Engineer: The binder covers a mostly helical face of a Fido domain-containing protein from Eggerthellaceae, where hydrophobic patches lie among arginines and beside an acidic loop.

The target is MIIRGAEHLPPAANQVNQLMMQLVYEYNHDEGGDPFLREARFHVRFERVHPFEDGNGRTGRILVNRGLMRAGLAPVVILVEERAAYMDLLARSDYDGLAAMLRRLSEAETERMERFAEL

The starting 64-residue, three-helix minibinder is MKKDDLLDILKIAFQEGEKHGGKAAFKLAKKVVDEYSRDNPPTKKTKLYIARFIKAVLADEYFN

In silico complex, binder last:
């Protein structure tokens, strides 16, 4: 048995599959009612599991936007000026901070679309 | 009740992430758009959300 958390080692390959299945289950059974917090928790935990050799950040961000769109919310673009704050939130596992960032960016996009387009 | 393709999307990401990062992003983006389009009528809002999503995927090329 590998002691996890105490040494901050990445999961073994067979444990990655188990962790990802658990993460998907918890995501699909999230009863909290805040879609931004649901996406933030999934994203932080997805990046911690680090299931792929490459493309984890890109894949995770695609999945965040998938989740927002399924909830009827505008997808977000993390612009260059947001990237340092975003990376810090991930490094700190700050679920509430990331949820707040996602909400702010999504709501700003919704307002922009309503101002310039029929919805 | 909406069908949830999350596990299928993750399987594709796993397969493509081992080989070709850039092509994996396009394949994943297509699966997300296909899922979204299946579940939502093609209104102006739906099209704008898809366009914004594609912008996010393309902008991610310069992330770092």
């Amino acid at each position: 048995m590998i002691i996890r958390g105490a040494e901050h080692l990445p999961p073994a390959a067979n444990q990655v599959n188990q962790l990802m299945m658990q993460l998907v289950y918890e995501y699909n059974h999230d009863e909290g009612g805040d879609p931004f917090l649901r996406e933030a928790r999934f994203h932080v935990r997805f990046e911690r599991v680090h299931p792929f050799e490459d493309g984890n950040g890109r894949t995770g961000r695609i999945l965040v936007n998938r989740g927002l769109m399924r909830a009827g919310l505008a997808p977000v673009v993390i612009l260059v000026e947001e990237r340092a704050a975003y990376m810090d939130l991930l490094a700190r596992s700050d679920y509430d901070g990331l949820a707040a960032m996602l909400r702010r960016l999504s709501e700003a996009e919704t307002e922009r679309m309503e101002r310039f387009a029929e919805l | 009740m909406k069908k949830d393709d999350l596990l299928d999307i993750l399987k594709i990401a796993f397969q493509e992430g081992e080989k070709h990062g850039g092509k994996a992003a396009f394949k994943l983006a297509k699966k997300v758009v296909d899922e979204y389009s299946r579940d939502n009528p093609p209104t102006k809002k739906t099209k704008l959300y898809i366009a914004r999503f594609i912008k996010a995927v393309l902008a991610d090329e310069y992330f770092n």

Analyst: Every structure and change in binding here comes from computation, not measurement.

Engineer: What happens with K3T, D5A, L48A and F53W?

Analyst: Predicted binding is sharply reduced. In helix 3, Ala48 hardly reaches target Met113, and Trp53 loses Phe53's contact with target Pro75. Position 3 also loses a backbone hydrogen bond to target Arg70. Poorer hydrophobic fit may contribute, but no mutation is isolated.

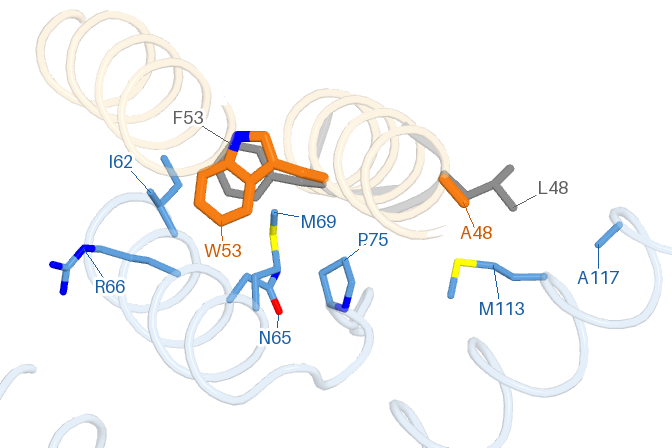
F53W and L48A near target Ile62, Met69, Pro75 and Met113, with old side chains gray, new ones orange and target residues blue. The close-ups each come from a single predicted structure, whose polar contacts are dashed; the discussion ignores those that don't recur across predictions.

Engineer: The start remains the working design, then. What about K44L, I50T, R52K and N64K?

Analyst: Predicted binding is essentially unchanged, so they are not kept. Lys52, still positive, preserves the salt bridge to target Glu109 and trades target Val77 for Met113. The other positions contribute little contact.

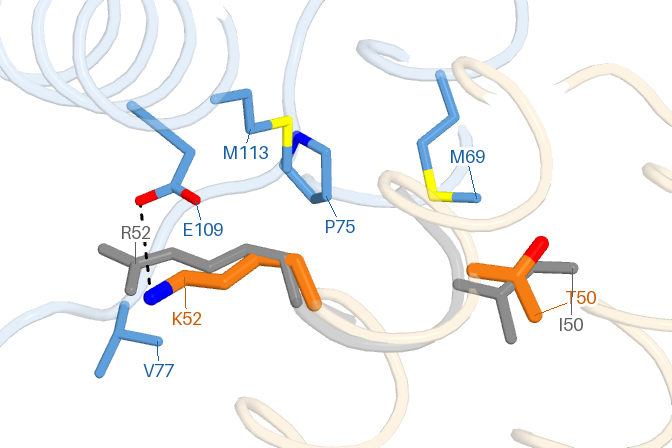
R52K and I50T beside target Met69, Pro75, Val77, Glu109 and Met113.

Engineer: And K2R, L6W and N64R?

Analyst: Computed binding holds level, and the working design stays. In helix 1, Trp6 retains Leu6's contacts with target Val24, Phe42, Leu63 and Arg66 but loses Tyr27, so extra bulk apparently adds little. Arg64 sits near the like-charged target Arg58.

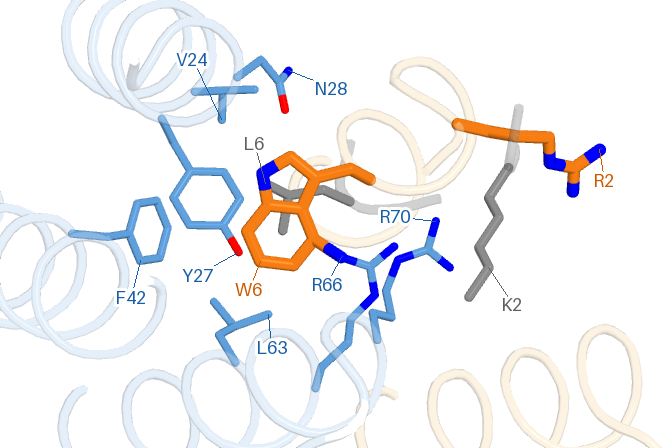
L6W and K2R with target Val24, Tyr27, Phe42, Leu63, Arg66 and Arg70.

Engineer: How does a step with D4H, D5H and E35P fare?

Analyst: The modelled interface deteriorates badly. The binder's Asp4, Glu35 and Asp39 all lose their salt bridges to the target's Arg66 and Arg70 pair. Proline, lacking a backbone hydrogen-bond donor, may also distort helix 2.

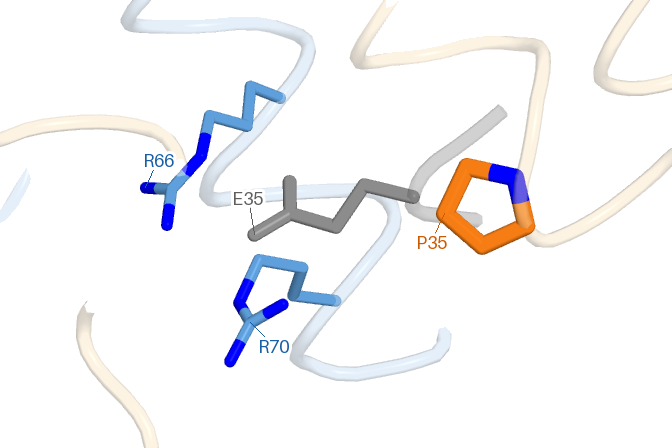
E35P opposite target Arg66 and Arg70.

Engineer: What about F14L, G17K, Y36K and A56S?

Analyst: This is expected to be a much weaker binder, and it cannot be placed reliably on the target. Phe14 rests on target Phe52 and Tyr36 on target Met69 in the working design. Replacing both rings could remove useful packing.

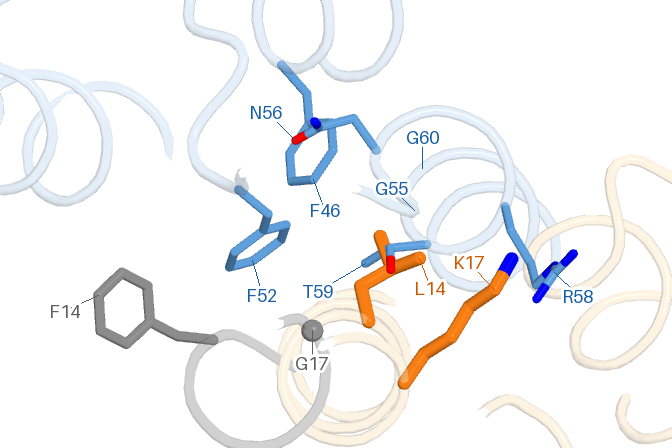
F14L and G17K, overlaid on the earlier pose, near target Phe52, Asn56 and Arg58.

Engineer: And F14Y, V32P, Y49L and D60N?

Analyst: Computed binding goes down steeply, with no trustworthy pose. Proline enters helix 2 where Val32 meets target Arg66, leucine replaces a ring spanning target Met69, Pro75 and Met113, and Asn60 lacks the charge that pairs with target Arg61. Any could contribute.

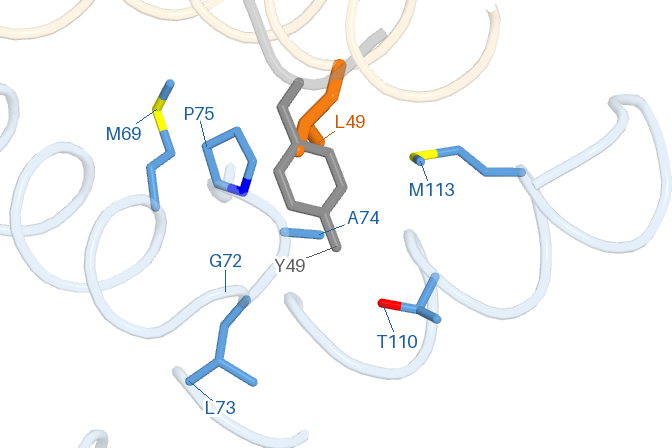
Y49L, overlaid on the earlier pose, among target Met69, Gly72, Ala74, Pro75 and Met113.

Engineer: What follows from D4E, D39P, K45A and F63Y?

Analyst: The variant is predicted to bind far worse, and its placement is uncertain. Pro39 removes an acid facing target Arg70 and may strain the end of helix 2. Tyr63 adds a hydroxyl where Phe63 lies against target Ile78, Tyr86 and Met87.

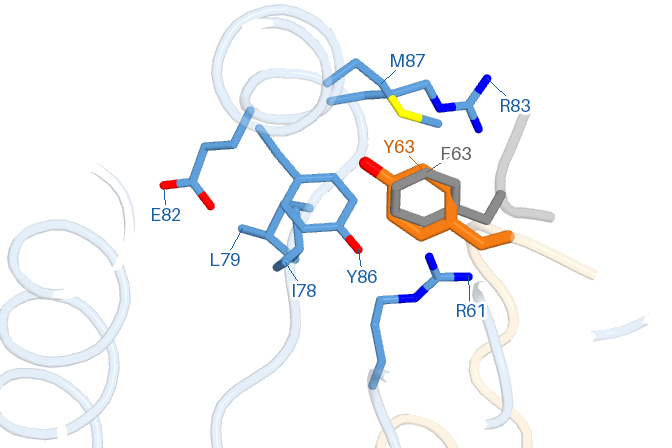
F63Y near target Arg61, Ile78, Arg83, Tyr86 and Met87.

Engineer: Next come K2Q, A13E, K44E and F53Q.

Analyst: Predicted binding is greatly reduced. Gln53 hydrogen-bonds to target Asn65 and the Ile62 backbone but gives up Met69 and Pro75. Positions 13 and 44 lose target Phe52 and Ala117, respectively. The polar bonds seem a poor exchange for that packing.

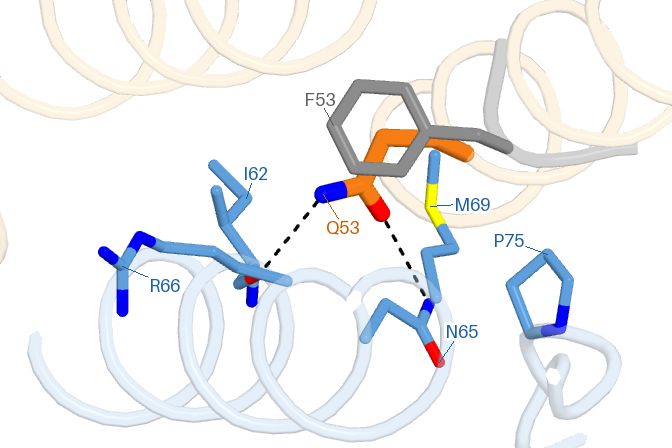
F53Q with target Ile62, Asn65, Met69 and Pro75.

Engineer: Still from the start, what about E35D, D60T, Y62I and N64D?

Analyst: Computed binding barely moves, so none is adopted. The shorter Asp35 loses target Arg66 and Arg70, but the binder's Asp5 picks up Arg66. Likewise, Asp64 takes over the salt bridge to target Arg61, while Thr60 hydrogen-bonds there. Nearby acids appear able to substitute for one another.

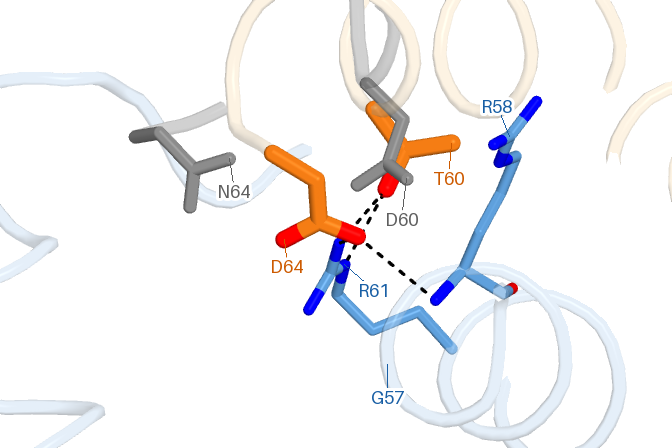
D60T and N64D beside target Gly57, Arg58 and Arg61.

Engineer: What do G22H, R52A and E61K do?

Analyst: The modelled interface improves, making this the working design. Early in helix 2, His22 packs against target Asp54, Gly55 and Arg58 and makes a backbone hydrogen bond to Asp54, where glycine only grazed Arg58. Ala52 keeps target Pro75, losing both the Glu109 salt bridge and a possible repulsion from Arg112. Lys61 makes little contact. The histidine is a plausible contributor, though it is not isolated.

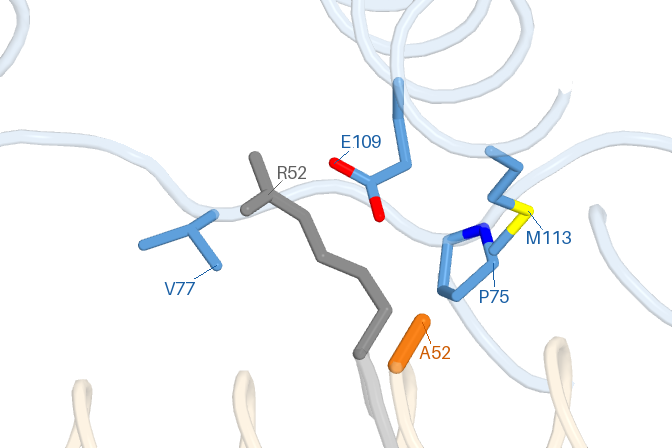
R52A near target Pro75, Val77, Glu109 and Met113.

Engineer: On that design, what about K2Y, A25R, Y49L and K55L?

Analyst: This is expected to be a weaker binder. Arg25 puts positive charge beside target Arg58, and Leu49 loses target Leu73, Ala74 and the hydrogen bond to the Gly72 backbone. The binder's Asp4 also loses its salt bridge to target Arg66. Repulsion and lost contacts may both matter.

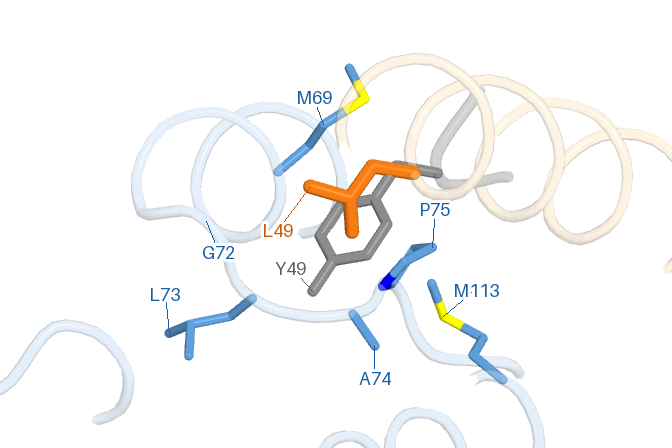
Y49L beside target Met69, Gly72, Leu73, Ala74 and Met113.

Engineer: And Y49M, K61R, F63N and N64D?

Analyst: Predicted binding is about unchanged, and the working design stands. Flexible Met49 keeps target Met69, Ala74 and Met113, suggesting that tyrosine's hydrogen bond is dispensable. Asn63 abandons Phe63's contacts, perhaps offset by Asp64 pairing with target Arg61 and bonding to the Asn56 and Gly57 backbone.

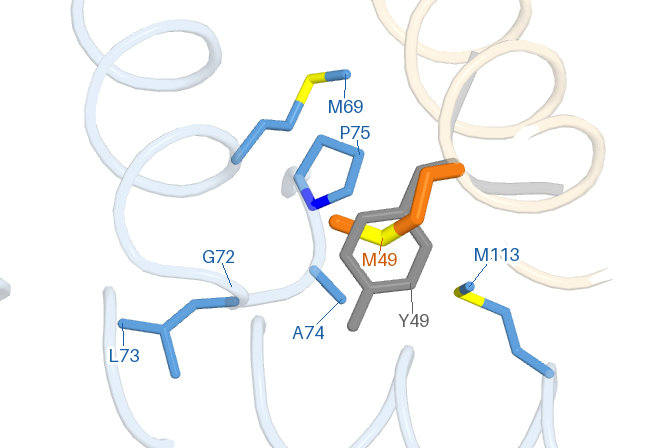
Y49M beside target Met69, Gly72, Ala74 and Met113.

Engineer: What happens with A25W, V32R and A56I?

Analyst: Computed binding goes down heavily, and no dependable pose emerges. All three enlarge small side chains. Ala25 sits against target Arg58 and Val32 against target Arg66, so crowding and like-charge repulsion are possible causes.

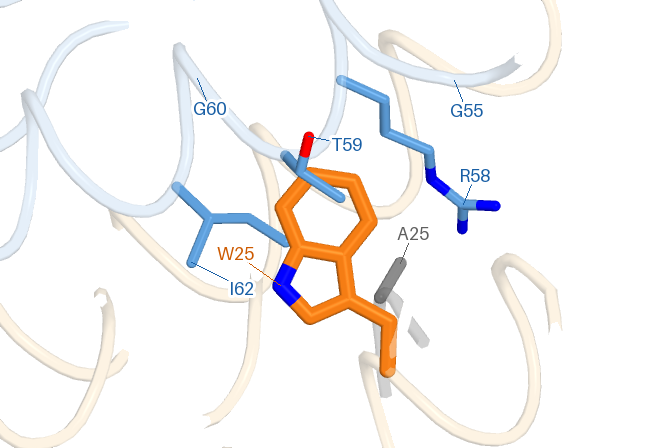
A25W, overlaid on the earlier pose, near target Gly55, Arg58, Thr59 and Ile62.

Engineer: How about E16D, E35S and F53P?

Analyst: A much weaker binder is expected, with its position unresolved. Proline may disrupt helix 3 while removing the ring against target Ile62, Asn65 and Met69. Ser35 also cannot form salt bridges with target Arg66 and Arg70.

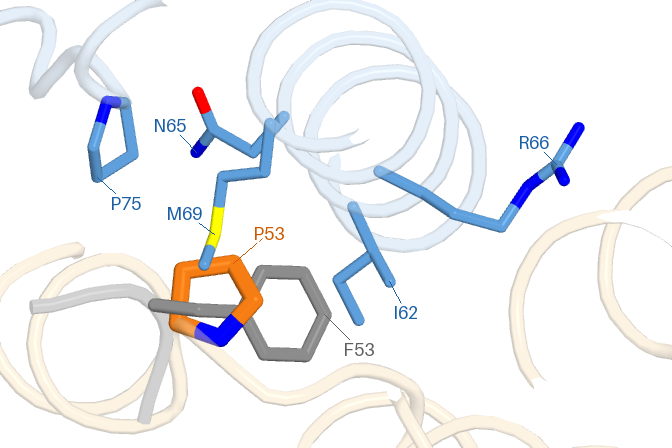
F53P near target Ile62, Asn65 and Met69.

Engineer: And L10V, E16D and F53L?

Analyst: Predicted binding is practically unchanged, so the working design stays. Leu53 loses target Ile62 but retains Asn65 and Met69, suggesting that an aliphatic side chain can serve here. Val10 keeps target Met20 and adds Val24, while Asp16 makes no lasting contact.

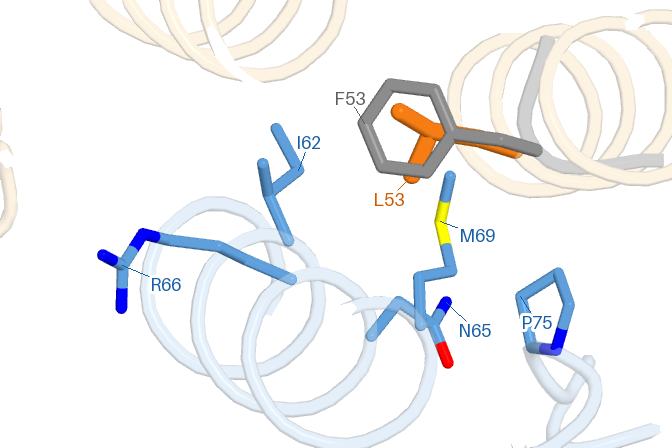
F53L near target Ile62, Asn65 and Met69.

Engineer: What does a step with K19T, L28M and D39F give?

Analyst: Computed binding is much the same, and these are set aside. Thr19 preserves the backbone pairing with target Glu53 and adds a hydrogen bond. Met28 keeps target Thr59 and adds Leu63. Phe39 forfeits the salt bridge to target Arg70, which therefore seems expendable in this combination.

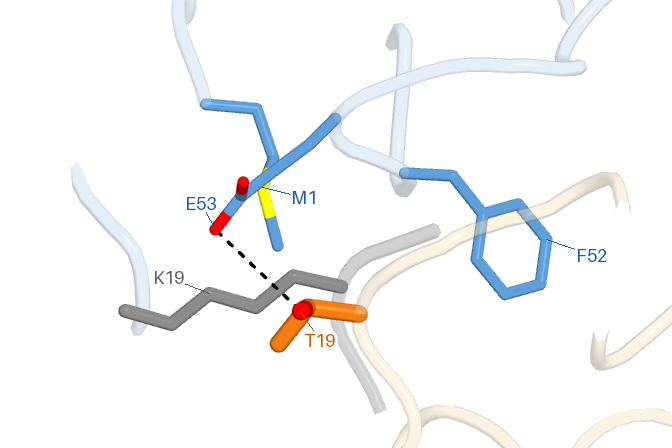
K19T beside target Phe52 and Glu53.

Engineer: What about L7F, F14Y, Y36H and F53W?

Analyst: The modelled interface deteriorates severely, leaving no credible pose. Phe14 now nestles among target Leu9, Pro10, Val16, Met20 and Pro51, where a hydroxyl may be unwelcome. The changes against target Met21 and Met69 could also spoil the fit. F14Y and F53W each recur in large predicted losses, but never alone.

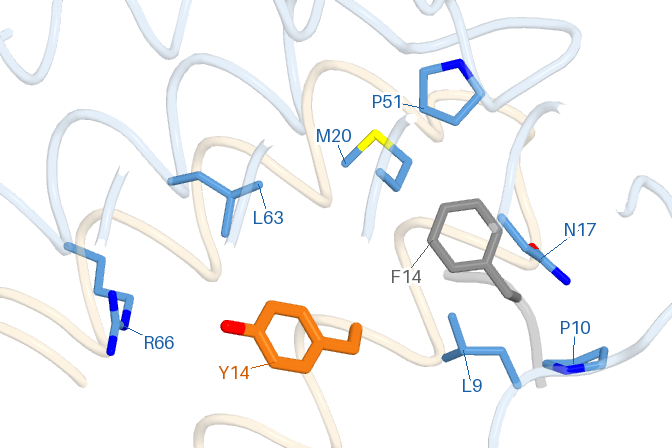
F14Y, overlaid on the earlier pose, near target Leu9, Pro10, Met20 and Pro51.

Engineer: And G21L, L28S, K61W and N64H?

Analyst: The variant is predicted to bind worse. Leu21 loses glycine's backbone bonds to target Asp54, and the binder's Lys19 and His20 lose their bonds to the same loop. Glycine may permit a turn that leucine resists. Ser28 and His64 also lose target Thr59 and Gly55, respectively, while Trp61 merely brushes target Arg58.

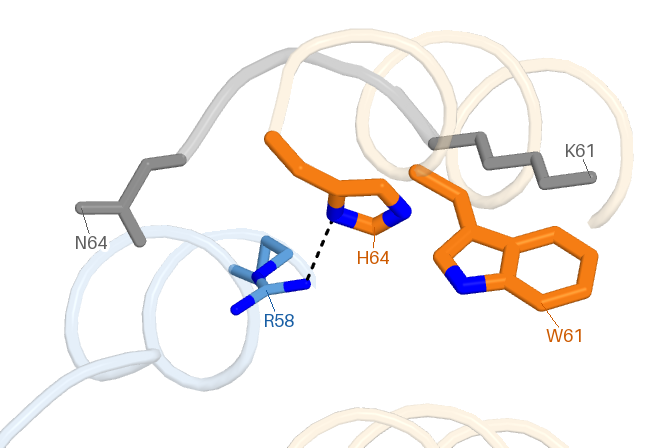
N64H and K61W near target Arg58, with the old binder overlaid on the new pose.

Engineer: What about I12E, Q15F, H20S and F26D?

Analyst: Predicted binding is improved, and all four join the working design. Phe15 covers target Met20 and Met21, where glutamine had only a glancing contact with Pro10. Asp26 forms a salt bridge with target Arg58, which phenylalanine scarcely reached. Ser20 keeps a hydrogen bond to target Asp54 with less packing, and Glu12 stays off the interface. The new packing and charge pairing plausibly share the credit.

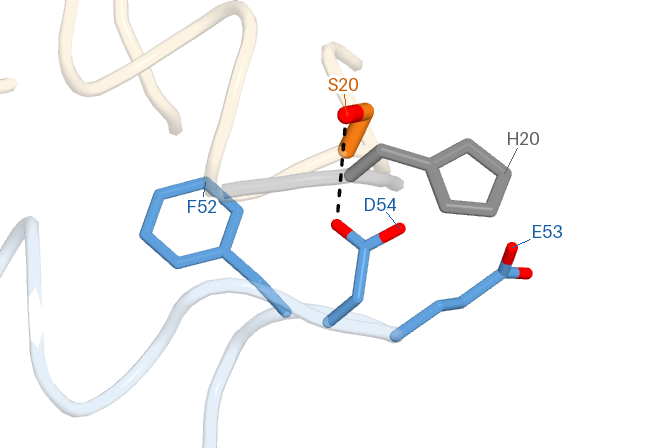
H20S beside target Phe52, Glu53 and Asp54.

Engineer: Which design comes out best overall?

Analyst: That one, carrying I12E, Q15F, H20S, G22H, F26D, R52A and E61K. It is expected to be a much stronger binder than the start, with a confidently modelled interface.

Its sequence is MKKDDLLDILKEAFFEGEKSGHKAADKLAKKVVDEYSRDNPPTKKTKLYIAAFIKAVLADKYFN

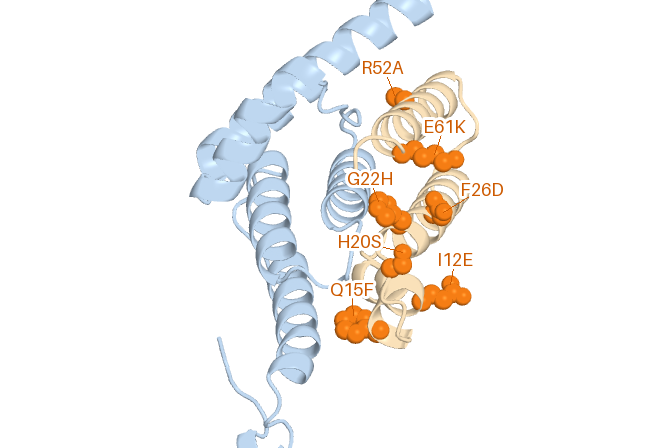
The final complex, with the target pale blue, the binder pale orange and the changed side chains as orange spheres.

Engineer: So what does this target want from a binder?

Analyst: The predictions favor two hydrophobic anchors, although grouped mutations leave individual roles uncertain. The binder's Leu6, Leu10, Phe14 and Phe15 cover the patch around target Met20, Val24, Phe52 and Leu63. Around target Met69, they favor Tyr36, tyrosine or methionine at 49, and phenylalanine or leucine at 53, with Leu48 on target Met113.

Between the anchors, they favor acids facing the arginines: binder positions 4 and 35 near target Arg66 and Arg70, 26 near Arg58, and 60 or 64 near Arg61. Binder residues 19 to 22, including Gly21 and His22, should keep their hydrogen bonds to the target's Glu53 and Asp54 loop. The predictions argue against proline in the contacting helices, bulky or positive side chains at binder positions 25 and 32, and tryptophan or glutamine at 53.